# Varying a helical minibinder against DksA

The surface covered by this binder was a mostly helical stretch of DksA, the RNA polymerase-binding transcription factor of Pseudomonadota, where exposed leucines and a valine lay among charged side chains. The 94-residue minibinder met it with its first two helices. All structures and rankings here were computed, so they are predictions of binding and not measurements.

Target sequence: MATKSSKTTPNAANDGTLLSEEQILKMSEKDYMNPAQLAFFKDRLQQLEKDLLKNADETTEHLRETVLVPDPADRATIEEEHALELRTRDRERKLLKKVQQSIASIDSGDYGWCEETGEPIGIPRLLARPTATLSLEAQQRRELKQKLYGD

Starting binder: SDEAVEDFAEYVMKLFNILLDIVKEKFEKGLGDPKEIVRNAKATFRLLVRILIDIALEQSPEEERPELRKILEELGEQFIEEGDKEFDKALAAQ

Modelled complex:
């Protein structure tokens, strides 16, 4: 008779560790943005912030190498590398601002609630986009408005 | 939009400050000919400003792009002119 080695048990939080993504998804609406959920998202956002700050340091190192390169024969390659890098870093820089704003909103008690409607953004949406500040419906209305009016 | 112009200016200043700090570090460590370091820094900064203009335009609605380009190119030239002066100050202090 073989003993079952593991079960799908949701008891990771018993020892003070963060809940898993699976555990967060199974929580009821009554638990929305309770301390365990806020800790989960804060940890995820803080890890993302750390990664984005590391990438900014790598941009500095690449610029240091460029300033030392005297040979104009490589200019087109250097331009292409810079263009790709700066587009990537621009996206990451804007994401970093959103991450930092989301962390601040956890500390202020506003995280997880739509800025426009006050309704929950929802755990599944926040798992996919932890920096979301609008419900999906509100985001779609904003994007439609921008398409029609150019803002 | 005004947001696009402000974001462009913020990013240009961030990159300029990084580049100026690198130049000064190389001076302190004796890493290379100071005149060549400044020449390369000026060329690099001019390239970065041009790339940032393109990035800002790509992220803006097409109908806004002609006017936005004019604004960003004028502002970019002001940054380049002031940046050249700052690089020259750093060189003169050597």

Each step made one mutation in the current lead, the best design up to that point, and was compared with it.

## 1. Isoleucine 22 to glutamine

Mutating isoleucine 22 to glutamine, in the first helix, made the design rank worse. Ile22 had packed against the target's Leu63 and Arg64. Glutamine kept Arg64, hydrogen-bonded to its backbone and reached target Leu68, but lost Leu63. A polar amide was probably a poor substitute for hydrocarbon beside that leucine, and the starting design remained the lead.

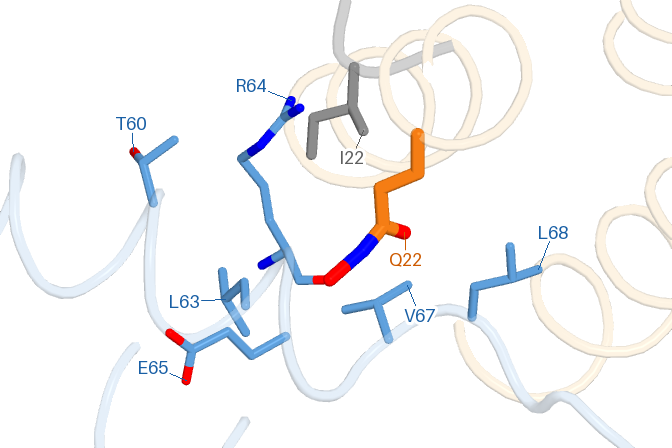
Isoleucine 22 (gray) to glutamine (orange), with target residues including Leu63, Arg64 and Leu68 in blue. Throughout, dashed lines are the polar contacts of just the one model drawn; the text goes by what most predictions agree on, which may be fewer bonds.

## 2. Leucine 48 to proline

Changing leucine 48 to proline, in the second helix, ranked worse. Leu48 had rested on the target's His82, while the proline could not be placed reliably. Proline lacks the backbone hydrogen needed for helical hydrogen bonding, so it may have distorted the helix. The mutation was dropped.

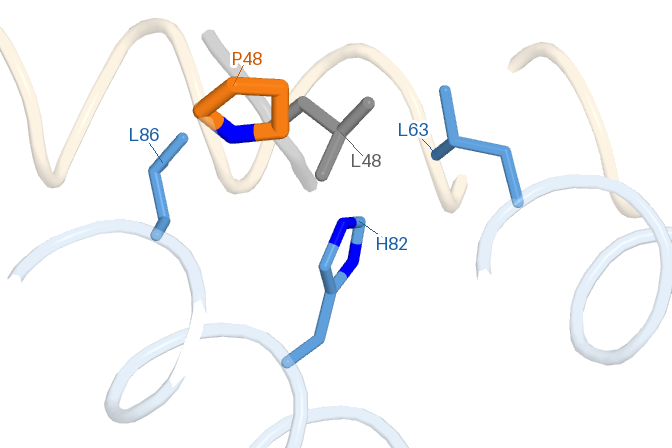
Leucine 48 to proline, with target Leu63, His82 and Leu86.

## 3. Leucine 48 to isoleucine

Changing leucine 48 to isoleucine ranked better, and this variant became the current lead. Isoleucine gave up the packing on target His82 and only grazed target Leu86, so the contacts did not explain the gain. The result did suggest that proline's penalty came from something other than losing His82.

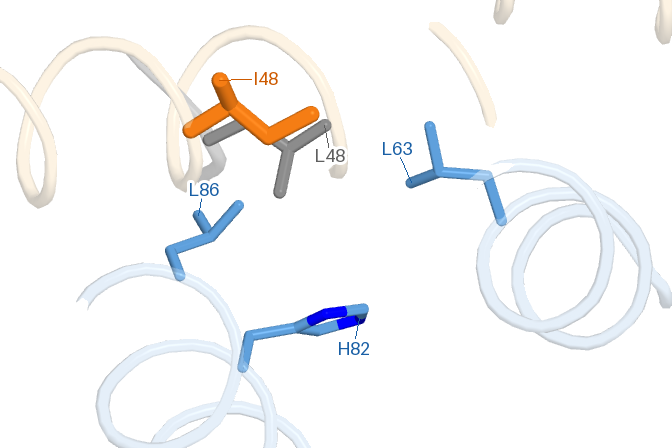
Leucine 48 to isoleucine, with target Leu63, His82 and Leu86.

## 4. Threonine 44 to leucine

The mutation of threonine 44 to leucine, in the second helix, left the ranking about the same. Thr44 had no consistent partner, whereas leucine lay against the target's Thr66 and His82. Meanwhile the binder's Leu19 lost target Val67, which may have offset the new packing. Threonine stayed.

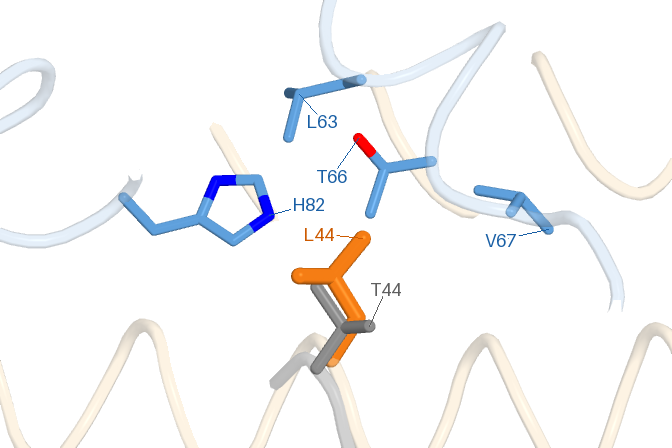
Threonine 44 to leucine, with target Thr66, Val67 and His82.

## 5. Lysine 26 to glycine

With lysine 26 mutated to glycine in the first helix, the design ranked better. Lys26 had leaned on the target's Leu68, which glycine hardly reached. The binder's Ile37 now packed on Leu68, its Asn40 hydrogen-bonded to the backbone of target Val67, and its Leu19 switched from Val67 to target Leu63. Removing a long side chain may have let the second helix settle against this patch. Gly26 joined Ile48 in the current lead.

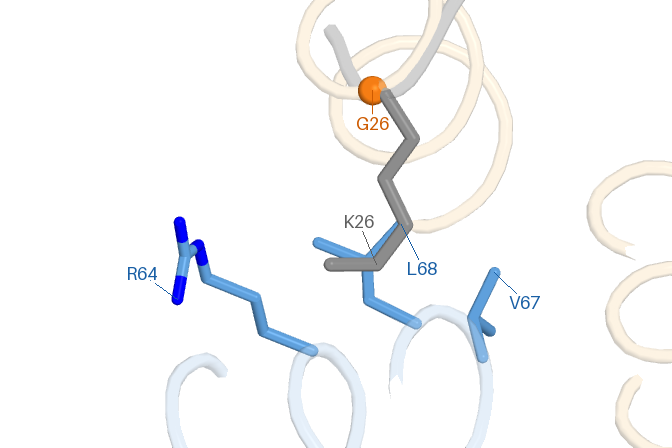
Lysine 26 to glycine, with target Arg64, Val67 and Leu68.

## 6. Proline 61 to tyrosine

Mutating proline 61 to tyrosine, in the loop after the second helix, made little difference to the ranking. Pro61 had brushed the target's Gly150 and Asp151. Tyrosine hydrogen-bonded to target Gln146 and packed against it, Lys147 and Gly150. Contacts near the end of the target chain apparently added little, and the mutation was not kept.

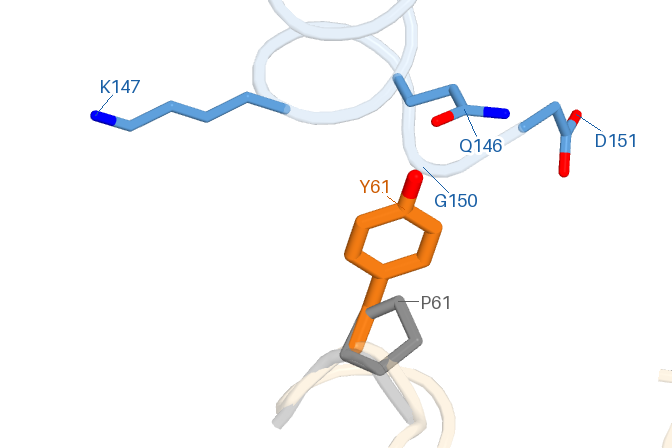
Proline 61 to tyrosine, with target Gln146, Lys147, Gly150 and Asp151.

## 7. Glutamate 63 to serine

In the third helix, glutamate 63 to serine ranked about level with the current lead. Glu63 had only skimmed the target's Gly150, and serine made no lasting contact, so there was probably little to lose or gain. Glutamate was retained.

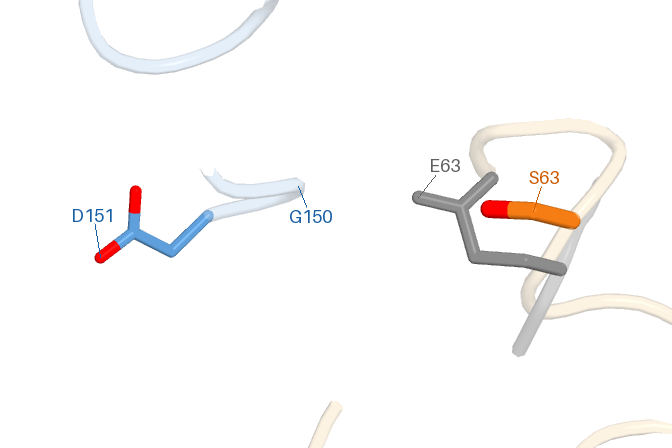
Glutamate 63 to serine, with target Gly150 and Asp151.

## 8. Aspartate 7 to tryptophan

In the first helix, aspartate 7 to tryptophan ranked far worse and was discarded. Although close to the like-charged target Asp90, Asp7 had formed salt bridges with the target's Arg93, Lys94 and Lys97. Tryptophan packed on Asp90 and hydrogen-bonded to it, but its neutral ring could not replace those bridges.

Neighbouring contacts went too: the binder's Glu10 lost its bridge to Lys97, and its Tyr11 came away from Asp90 and Arg93. Both the missing charge and the added bulk probably contributed.

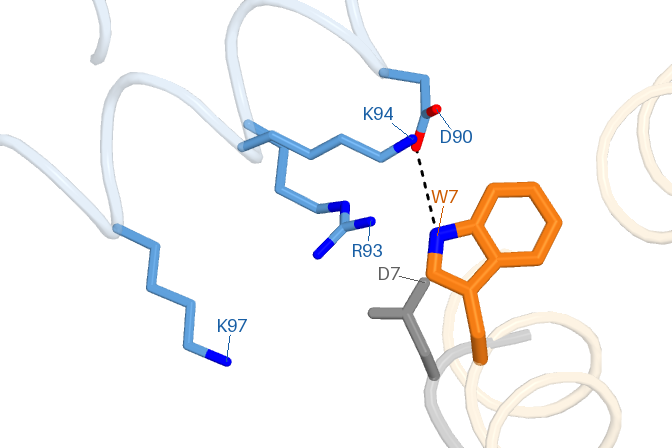
Aspartate 7 to tryptophan, with target Asp90, Arg93, Lys94 and Lys97.

## 9. Aspartate 54 to serine

The ranking barely moved on changing aspartate 54 to serine in the second helix. A marginal contact with the target's Arg87 became a hydrogen bond. Elsewhere, binder Asp7 lost its bridge to target Lys94, and binder Tyr11 its packing on target Asp90. These changes may have cancelled out, and the lead stood.

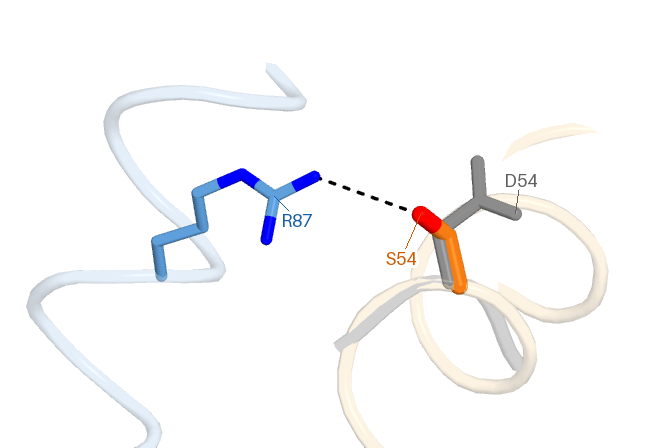
Aspartate 54 to serine, with target Arg87.

## 10. Isoleucine 37 to valine

Shortening isoleucine 37 to valine, in the second helix, gave a similar ranking. Both side chains packed against the target's Leu68, although the variant lost a contact between binder Thr44 and target Thr66. Either branched hydrocarbon seemed adequate here, and isoleucine stayed.

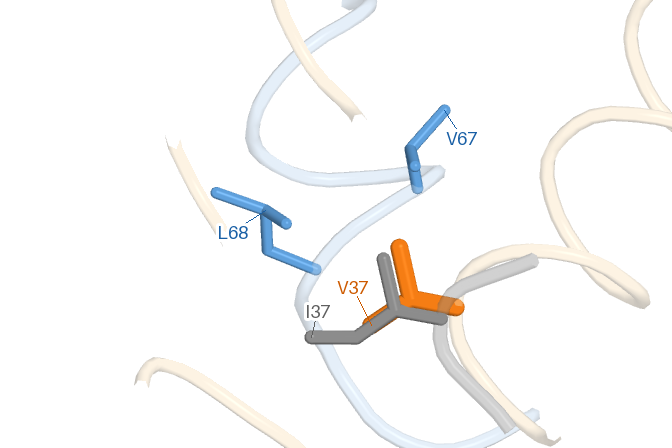
Isoleucine 37 to valine, with target Val67 and Leu68.

## 11. Asparagine 40 to lysine

Asparagine 40 to lysine, one turn further along, also ranked about the same. Like asparagine, lysine packed on the target's Val67 and hydrogen-bonded to its backbone, and it added a bond to the backbone of target Val69. Either donor appeared to suit this stretch, with no evident reward for the extra bond. The lead kept Asn40.

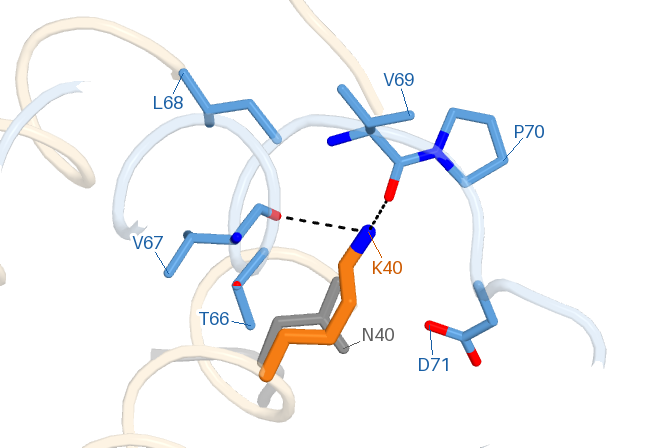
Asparagine 40 to lysine, with target residues Thr66 through Asp71.

## 12. Glutamate 36 to tyrosine

Mutating glutamate 36 to tyrosine, early in the second helix, had no clear effect on the ranking. Glu36 had made glancing contact with the target's Pro70, and the aromatic ring found no steady partner. It was not carried forward.

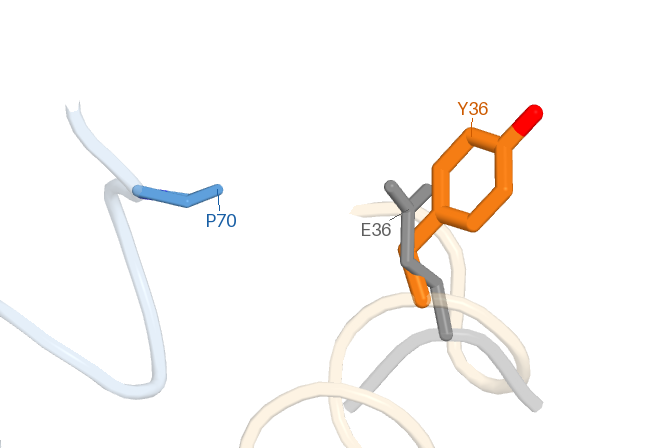
Glutamate 36 to tyrosine, with target Pro70.

## 13. Glutamate 25 to methionine

Glutamate 25 to methionine, in the first helix, roughly tied with the current lead. A salt bridge to the target's Arg64 gave way to packing against the same residue. Arginine offers both a charged tip and a hydrocarbon stem, so one interaction may have stood in for the other. Glu25 remained.

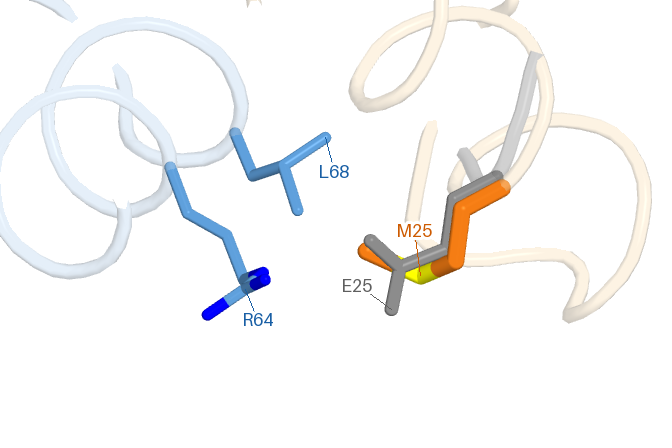
Glutamate 25 to methionine, with target Arg64 and Leu68.

## 14. Glutamate 10 to serine

Changing glutamate 10 to serine, in the first helix, left the ranking essentially unchanged. The salt bridge to the target's Lys97 disappeared, as did binder Asp7's bridge to that lysine and binder Tyr11's packing on target Asp90. The mutation was not kept, but it suggested that losing Lys97 was not the main cause of the drop in step 8.

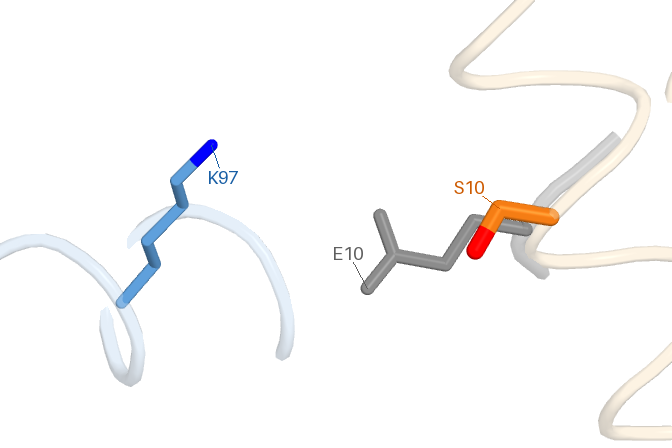
Glutamate 10 to serine, with target Lys97.

## 15. Lysine 14 to glutamate

Changing lysine 14 to glutamate, in the first helix, produced a design that ranked better. Lys14 had no stable contact, whereas glutamate formed a salt bridge with the target's Arg89. The binder's Tyr11 also gained packing on Arg89 and hydrogen bonds to the backbone of target Leu86 and Asp90.

Binder Asp7 lost target Lys97, and binder Ala41 loosened from target Val67. Turning a positive charge negative beside an arginine probably outweighed these losses. Glu14 was carried forward with Gly26 and Ile48.

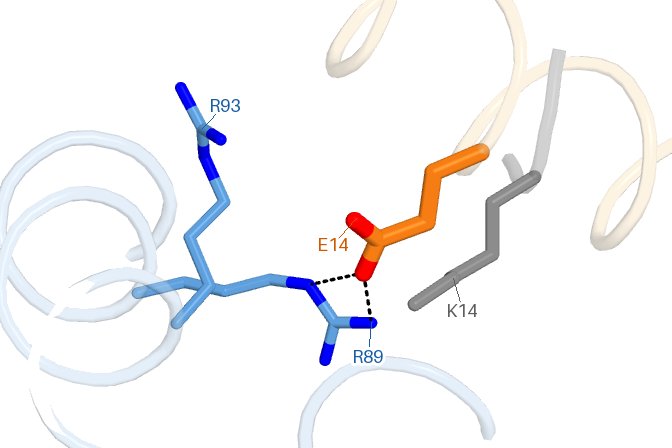
Lysine 14 to glutamate, with target Arg89 and Arg93.

## 16. Leucine 52 to phenylalanine

With leucine 52 mutated to phenylalanine in the second helix, the design ranked worse. The ring kept leucine's contact with the target's Leu86 and also reached Asp90, while the binder's Ala41 and Ile48 gained packing. However, binder Tyr11 lost its hydrogen bonds to the target backbone, and binder Asp7 its bridge to target Lys94. The larger side chain may have crowded this polar network. Leucine was retained.

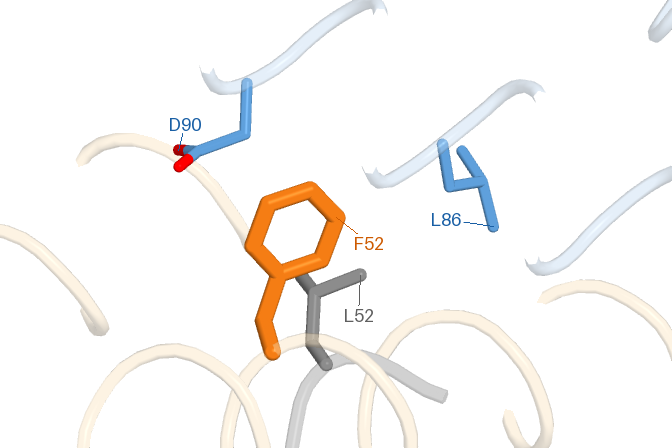
Leucine 52 to phenylalanine, with target Leu86 and Asp90.

## 17. Alanine 41 to phenylalanine

Alanine 41 to phenylalanine, in the second helix, ranked on a par with the current lead. Alanine had scarcely reached the target's Val67, while the ring covered both Val67 and Leu68. The binder's Ile22 and Asn40 lost their packing on Val67, and its Ile37 lost Leu68. Despite some gains elsewhere, the ring seemed mostly to replace its neighbours' contacts, and it was not adopted.

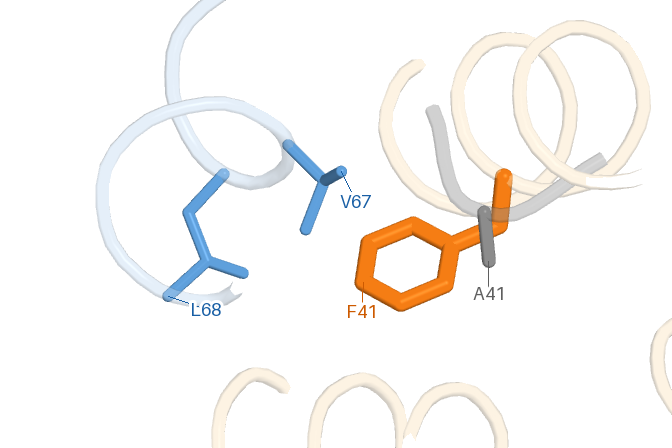
Alanine 41 to phenylalanine, with target Val67 and Leu68.

## The resulting design

The best design overall combined leucine 48 to isoleucine, lysine 26 to glycine and lysine 14 to glutamate. It ranked far better than the start, and its interface was predicted with confidence.

Final binder: SDEAVEDFAEYVMELFNILLDIVKEGFEKGLGDPKEIVRNAKATFRLIVRILIDIALEQSPEEERPELRKILEELGEQFIEEGDKEFDKALAAQ

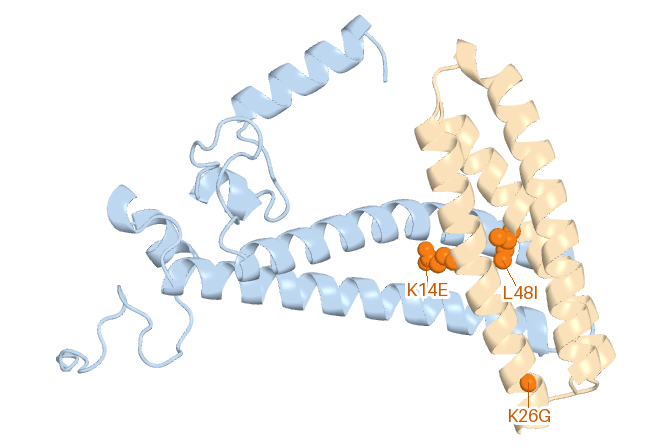
The final complex, with the target in pale blue, the binder in pale orange and side chains that differ from the start as orange spheres.

## What DksA wants from a binder

The predictions favored acidic side chains facing the target's basic patch: binder Asp7 against Arg93 and Lys94, and binder Glu14 against Arg89. Between them, the binder's Tyr11 supplied packing and hydrogen bonds to the target backbone. Bridges to target Lys97 appeared dispensable.

On the target's Leu63, Val67 and Leu68, they favored aliphatic packing from binder Ile22, with isoleucine or valine at 37, glycine at 26 and either hydrogen-bond donor tried at 40. Near target Leu86, they preferred isoleucine at binder position 48 and leucine at 52. The binder's Leu47, Ile51 and Ile55 also lined that target helix, flanked by salt bridges from binder Arg50 and Glu58, though none of these was varied.

The changes to avoid, according to these predictions, were a polar residue at binder position 22, proline at 48 and bulky aromatics at 7 or 52. Extra contacts brought no predicted benefit when they lay at the rim of the site or displaced existing ones.